Engineer: The target is a nucleotide pyrophosphohydrolase from Collinsella: MTRVKLTSVRTFPHVAPNKPQALKVLEEASETVEACKKWLLADGFQKCNAEQVPADWADAEFNDLMDEIADTIQASCNLAAALGVEDLTPYLARCEERNRHRGRYDE

The starting nanobody, numbered sequentially, is: QVQLQESGGGLVQAGGSLRLSCVASGRIDDDYLMVWFRQAPGKERKFVAAIRDDITKYAESVKGRFTISRDNAKNTVHLQMNSLKPEDTAVYYCHSYHTLTGRHYWGKGTQVTVSS

Backbone model:
Amino acid sequence: MTRVKLTSVRTFPHVAPNKPQALKVLEEASETVEACKKWLLADGFQKCNAEQVPADWADAEFNDLMDEIADTIQASCNLAAALGVEDLTPYLARCEERNRHRGRYDE
Amino acid sequence: QVQLQESGGGLVQAGGSLRLSCVASGRIDDDYLMVWFRQAPGKERKFVAAIRDDITKYAESVKGRFTISRDNAKNTVHLQMNSLKPEDTAVYYCHSYHTLTGRHYWGKGTQVTVSS
């Protein structure tokens, strides 16, 4: 079982509890999907052509994907901050419990 | 098994255009990386263009002149080749890589000859 380490996220000083703030989450998630598609092509190409391209061929796309994942987390935390929430720990714990109950961690 | 068949090659004068097609015998979904390679006589096979999902990538030597596209309903990948140069003369191969199984599939190739 793998965990992704997450630390605290500094939020933007000018956030508001409104529709545009929530739409930023959708925007960043959409950009994450596009970055993932670009990484999938680059990674597949590198694996398919390892003798003709260097091992780091897909590194730029991988880093862009990680950046978009981070932006999605940032946007989500900005929305939480706009709603006056400074600690997502109890909500993440509830999410994990719901997923455990649903069998999502079963092997 | 996936079988690949290329078509659309031929003889064309410099500055002309050709459209290559690669038809797959089985469904080619988003888990397939589809690649055009080319090989000139006595040279190594070289990457030309790749497509997966709606993302494309091109060799520098063909950017702006060649366009790769796919028609998933017809299990077909196309290579539109414009502004052809004698340096583009080669056998063009369609290649399929299934990212989940690691399996590779190759067509037999189609000859493209660009005369000056």

Analyst: Every structure and binding effect discussed here is a computed prediction, not a measurement.

Engineer: What does A50L do? The binder's A50, in CDR2, only grazes L41 and F45 of the target.

Analyst: It ranks better and becomes the template, the design that new variants are built on and compared with. Leucine packs against both residues, probably filling hydrophobic space that alanine leaves open. Elsewhere, binder D53 gains a salt bridge to target K37, while binder F37 loses contact with target N49 and binder R52 loses its hydrogen bond to the backbone of target L40.

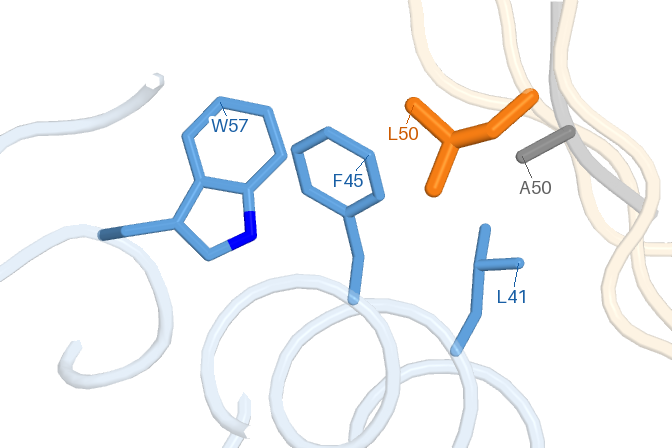
A50L is shown with target L41, F45 and W57, with the old side chain gray, the new one orange and target residues blue. In every panel, a dashed line is a polar contact in that particular model; the text follows the consensus of the predictions, so the two can differ.

Engineer: In CDR1, binder V35 rests against target F45. How does V35T fare?

Analyst: Predicted binding is far weaker, and no reliable bound arrangement emerges. Threonine has nearly the shape of valine but trades a methyl for a hydroxyl, which may be costly to bury against an aromatic ring.

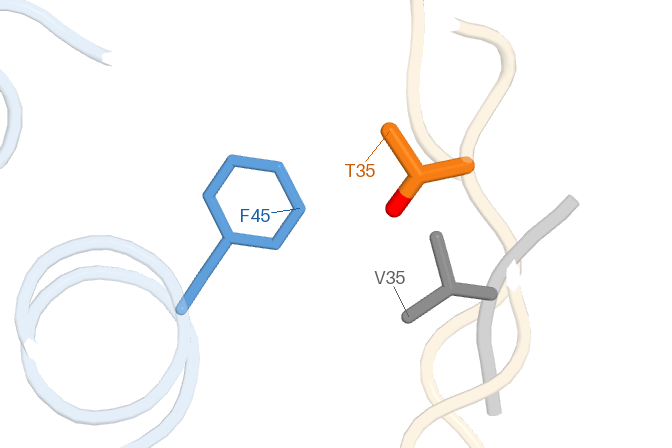
V35T is shown beside target F45.

Engineer: And L33I? That CDR1 leucine lies against the target's L41 and F45.

Analyst: It ranks much worse, with no dependable placement on the target. Isoleucine is just as hydrophobic but branches closer to the backbone, so the position seems to need leucine's particular shape.

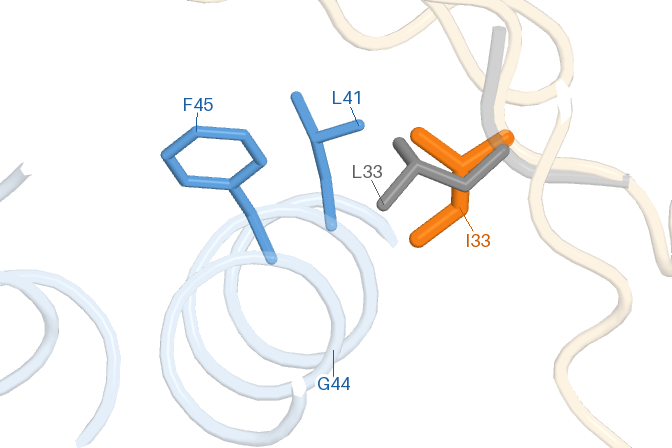
L33I is shown with target L41, G44 and F45.

Engineer: Binder K57, in CDR2, touches target W57 and forms a salt bridge with target E61. What about K57R?

Analyst: This variant is predicted to bind better and is the new template. Arginine keeps both interactions, adds packing on target L41 and hydrogen-bonds to the backbone of target W57. Its longer reach and extra hydrogen-bond donors probably let it serve several partners at once. The salt bridge from binder D53 to target K37 disappears.

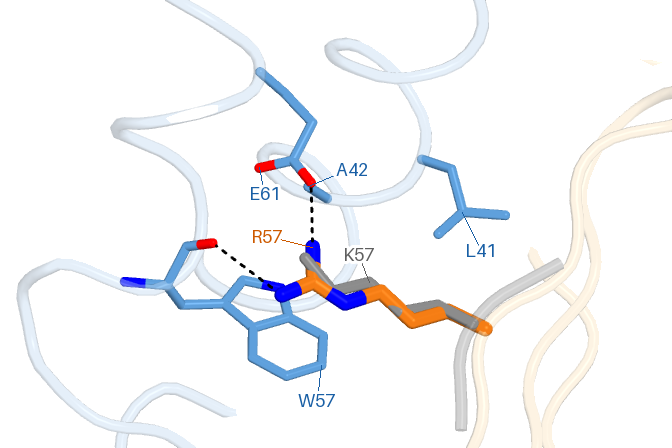
K57R is shown among target L41, A42, W57 and E61.

Engineer: In CDR3, binder Y97 sits against target C48. What happens with Y97W?

Analyst: It is far inferior by the score, and how it would dock is uncertain. The larger ring system may not fit where tyrosine does, or the tyrosine hydroxyl may be missed.

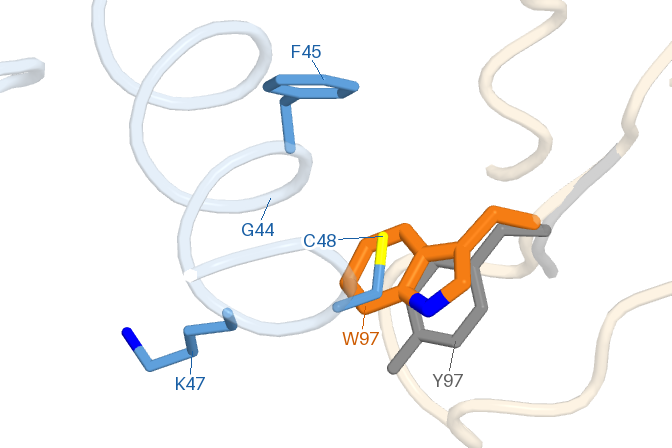
Y97W is shown with target G44, F45, K47 and C48.

Engineer: How about I51V, at a CDR2 residue that just brushes target L41?

Analyst: It ranks far worse and yields no trustworthy complex. The contacts don't explain so large an effect from removing one carbon at the margin of the interface.

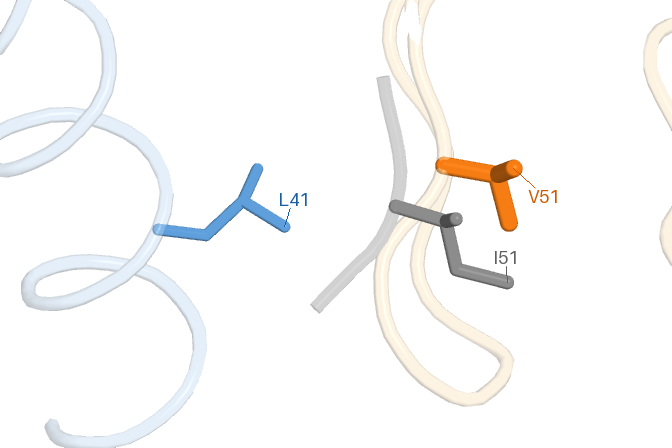
I51V is shown near target L41.

Engineer: In the current template, binder R52 hydrogen-bonds to the backbone of target L40 and leans on target L41. What does R52G give?

Analyst: Much weaker predicted binding, with the nanobody's position left unresolved. Glycine has no side chain to supply either contact, and it may also loosen CDR2.

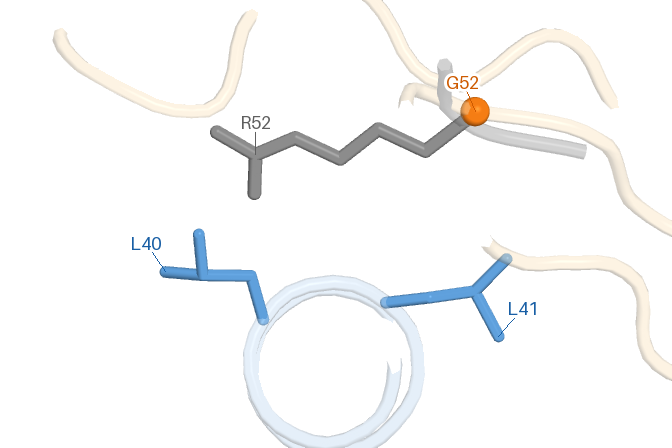
R52G is shown with target L40 and L41.

Engineer: And R52N, replacing the same arginine beside target L40 and L41?

Analyst: That also ranks far worse, without a convincing binding mode. Asparagine can donate hydrogen bonds, but it is short and uncharged. Together, the two substitutions suggest that this position needs arginine's reach, and perhaps its charge.

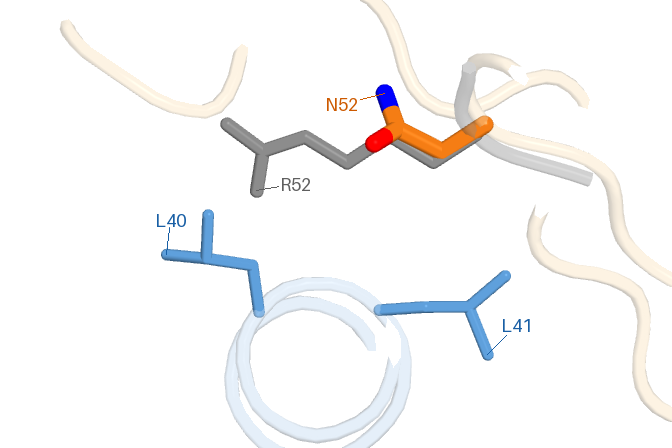
R52N is shown with target L40 and L41.

Engineer: Binder R57 packs on target L41 and W57, bonds to that tryptophan's backbone and pairs with target E61. How does R57Y compare?

Analyst: It is predicted to bind much worse, and no clear docking remains. Tyrosine could in principle pack against a tryptophan, but it cannot form the salt bridge that lysine and arginine both make. Positive charge probably matters here.

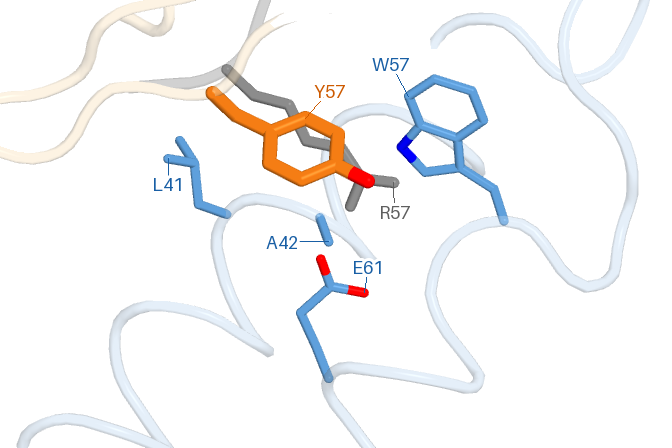
R57Y is shown among target L41, A42, W57 and E61.

Engineer: Consider R52W/I55W/T56F/R57L, all in CDR2. On the target, the two arginines engage L40, L41, W57 and E61, while binder I55 packs on K37, K38 and L41, and binder T56 skims L41.

Analyst: The variant is far inferior by the score and has no credible bound structure. It removes both arginines' polar interactions and adds three bulky aromatics, so lost bonds and crowding are both plausible causes. No single substitution can be blamed.

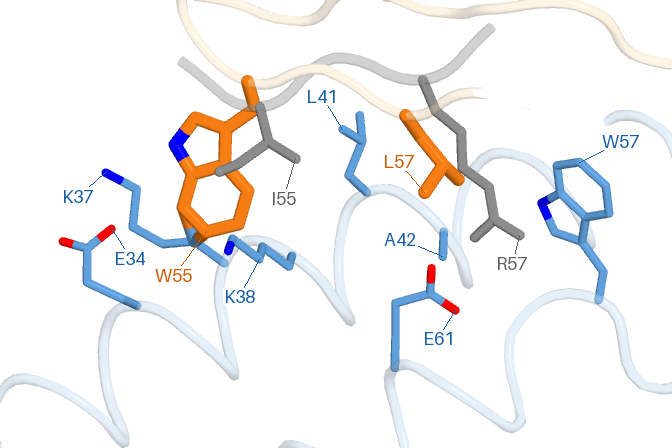
I55W and R57L are shown with target K37, K38, L41, W57 and E61.

Engineer: What about I55N alone, where the isoleucine lies across target K37, K38 and L41?

Analyst: It ranks worse, so the template stays. Asparagine still touches all three, and binder D53 regains its salt bridge to target K37, but binder R52 and R57 both lose their packing on target L41. A polar amide is likely a poorer partner for a leucine and the hydrocarbon stems of two lysines.

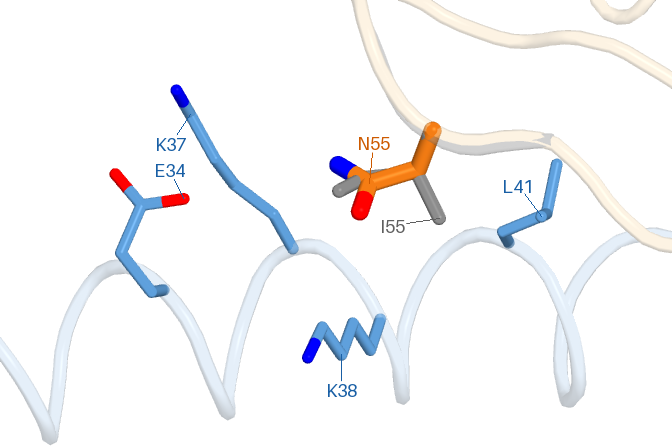
I55N is shown with target E34, K37, K38 and L41.

Engineer: How does D53Y/I55V/T56K/T99S do? Binder D53 hardly reaches target K37, I55 covers the patch just described, T56 grazes target L41, and T99 in CDR3 has no consistent target contact.

Analyst: Predicted binding is stronger, and all four substitutions enter the template. Binder Y53 packs on target K37 and L40, and V55 keeps the isoleucine's three partners. Binder K56 still only grazes target L41, and S99 makes no lasting contact. The tyrosine ring covering nonpolar surface is a plausible source of the gain, but this variant cannot separate the contributions.

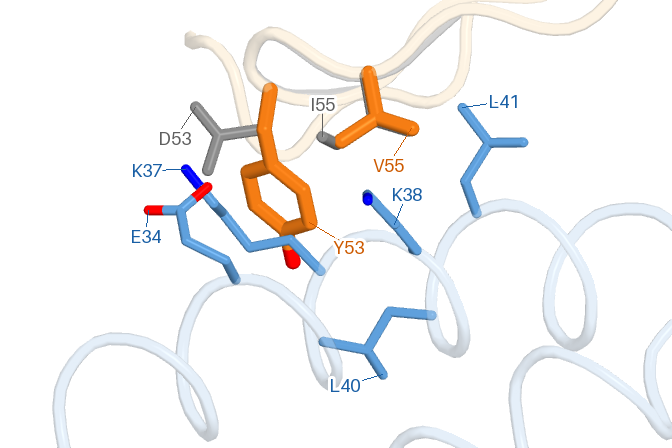
I55V and D53Y are shown with target K37, K38, L40 and L41.

Engineer: Take Y53L/D54G/V55L/Y97S. Binder Y53 and V55 cover target K37, K38, L40 and L41 between them, and Y97 meets target C48. Binder D54 forms a salt bridge with target K37 but lies near the like-charged target E34.

Analyst: It ranks much worse, and the complex is no longer well defined. Any relief of repulsion from target E34 comes with the loss of a salt bridge and two aromatic rings. Those losses may dominate, though their shares are unknown.

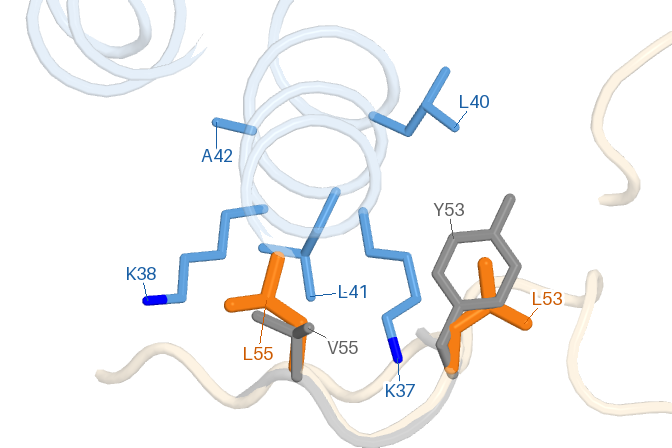
V55L and Y53L are shown with target K37, K38, L40 and L41.

Engineer: Binder L33 now packs on target F45 alone. What does L33G do?

Analyst: It is predicted to bind far worse, with no settled position on the target. Glycine presumably leaves a gap beside the phenylalanine. Taken with L33I, this suggests that both the bulk and the shape of leucine count.

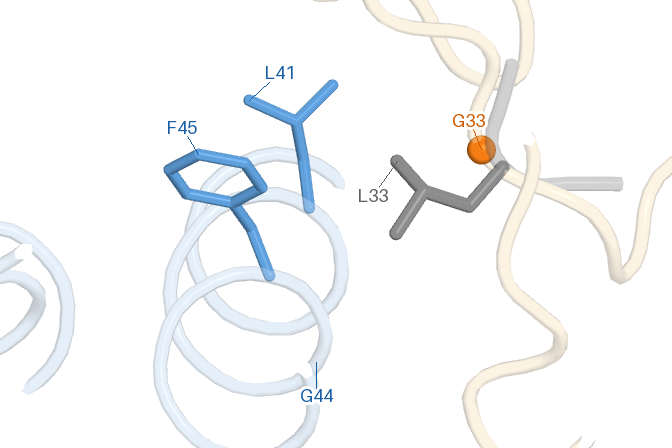
L33G is shown with target L41, G44 and F45.

Engineer: And K56T, which restores the starting residue where the binder's lysine brushes target L41?

Analyst: It ranks about the same, and the template keeps K56. Threonine makes the same glancing contact, so T56K probably contributes little to the gain of the four-substitution variant it came with.

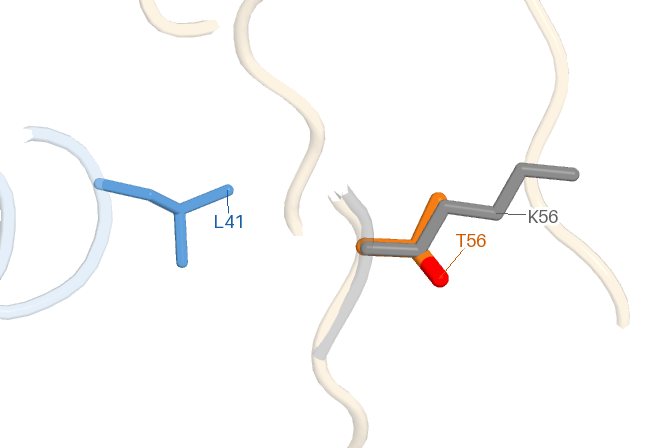
K56T is shown near target L41.

Engineer: Binder L50 sits against target L41 and F45. What is the outcome for L50D?

Analyst: Predicted binding is far weaker, and no reliable complex forms. Aspartate would bury a charge against two nonpolar side chains. With leucine outranking alanine, this points to a site that rewards hydrophobic filling.

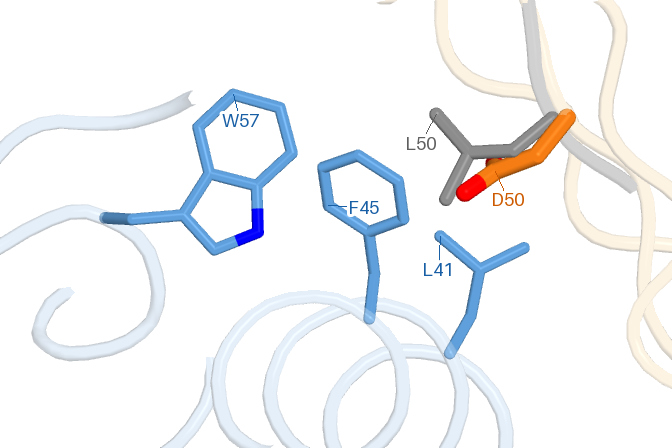
L50D is shown with target L41, F45 and W57.

Engineer: What about L33K/I51H/Y53L/V55A? Binder L33 contacts target F45, I51 skims target L41, Y53 lies on target K37 and L40, and V55 on target K37, K38 and L41.

Analyst: It is much inferior by the score, and its docking is uncertain. A charge beside target F45 and smaller side chains at binder positions 53 and 55 could all erode packing. Position 33 is suspect given its single substitutions, but the cause isn't isolated.

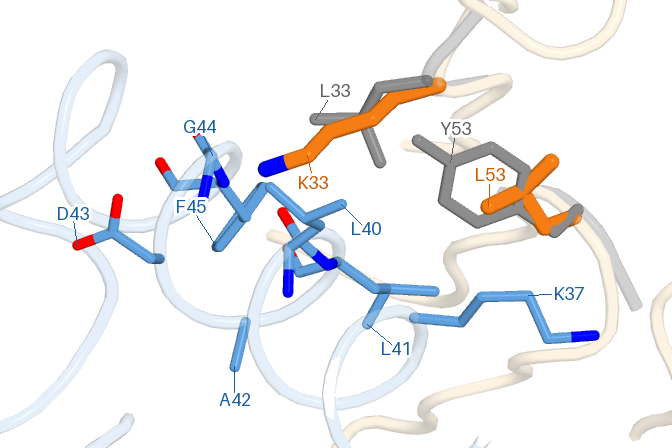
L33K and Y53L are shown with target K37, L40, L41 and F45.

Engineer: And I51T, at the binder isoleucine that lightly touches target L41?

Analyst: Predicted binding is essentially unchanged, so I51 stays. Threonine keeps the same marginal contact. That is surprising, since the more conservative I51V ranks far worse. The two come from different templates, and the contacts don't account for the difference.

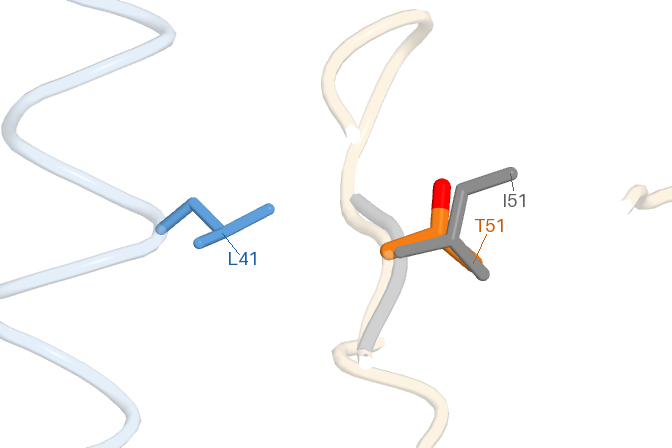
I51T is shown near target L41.

Engineer: Which design is best overall?

Analyst: The one carrying A50L/D53Y/I55V/T56K/K57R/T99S. It ranks far better than the start, although confidence in its predicted interface is only moderate.

Its sequence is: QVQLQESGGGLVQAGGSLRLSCVASGRIDDDYLMVWFRQAPGKERKFVALIRYDVKRYAESVKGRFTISRDNAKNTVHLQMNSLKPEDTAVYYCHSYHSLTGRHYWGKGTQVTVSS

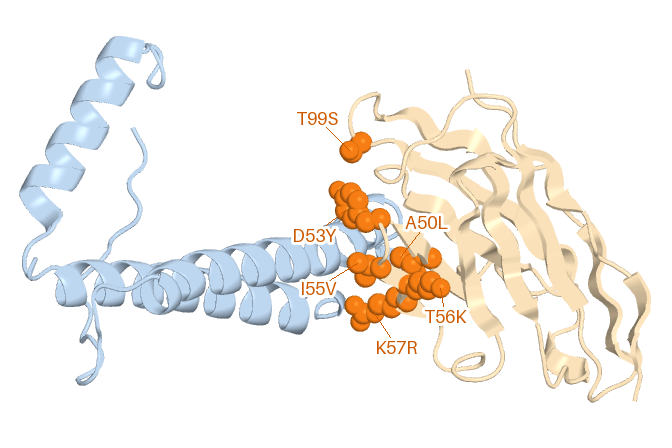
The whole final complex is shown with the target pale blue, the binder pale orange and the side chains that differ from the start as orange spheres.

Engineer: What does this target want from a binder?

Analyst: The predictions favor close nonpolar packing around target L41 and F45. Binder L50 contacts both, while L33 and V35 rest on F45. Beside them, tyrosine at binder position 53 and a compact hydrophobic residue at 55 cover target K37, K38, L40 and L41, although Y53 and V55 are supported only as part of a group.

Around that core, arginine is favored at binder position 52, to reach the backbone of target L40, and at 57, to engage target W57 and E61. Binder D54 pairs with target K37, and binder Y97 and H104 meet target C48. In the framework, binder F37 and F47 add packing on target F45, and binder R45 and F47 make backbone hydrogen bonds to target Q52. Of these contacts, only the arginines at 52 and 57 and Y97 are probed by single substitutions.

Binder position 56 accepts lysine or threonine, while 51 gives mixed evidence. The predictions disfavor polar or charged side chains at binder positions 35, 50 and 55, reshaping or removing L33, enlarging Y97, and giving up the long, positively charged side chains at 52 and 57.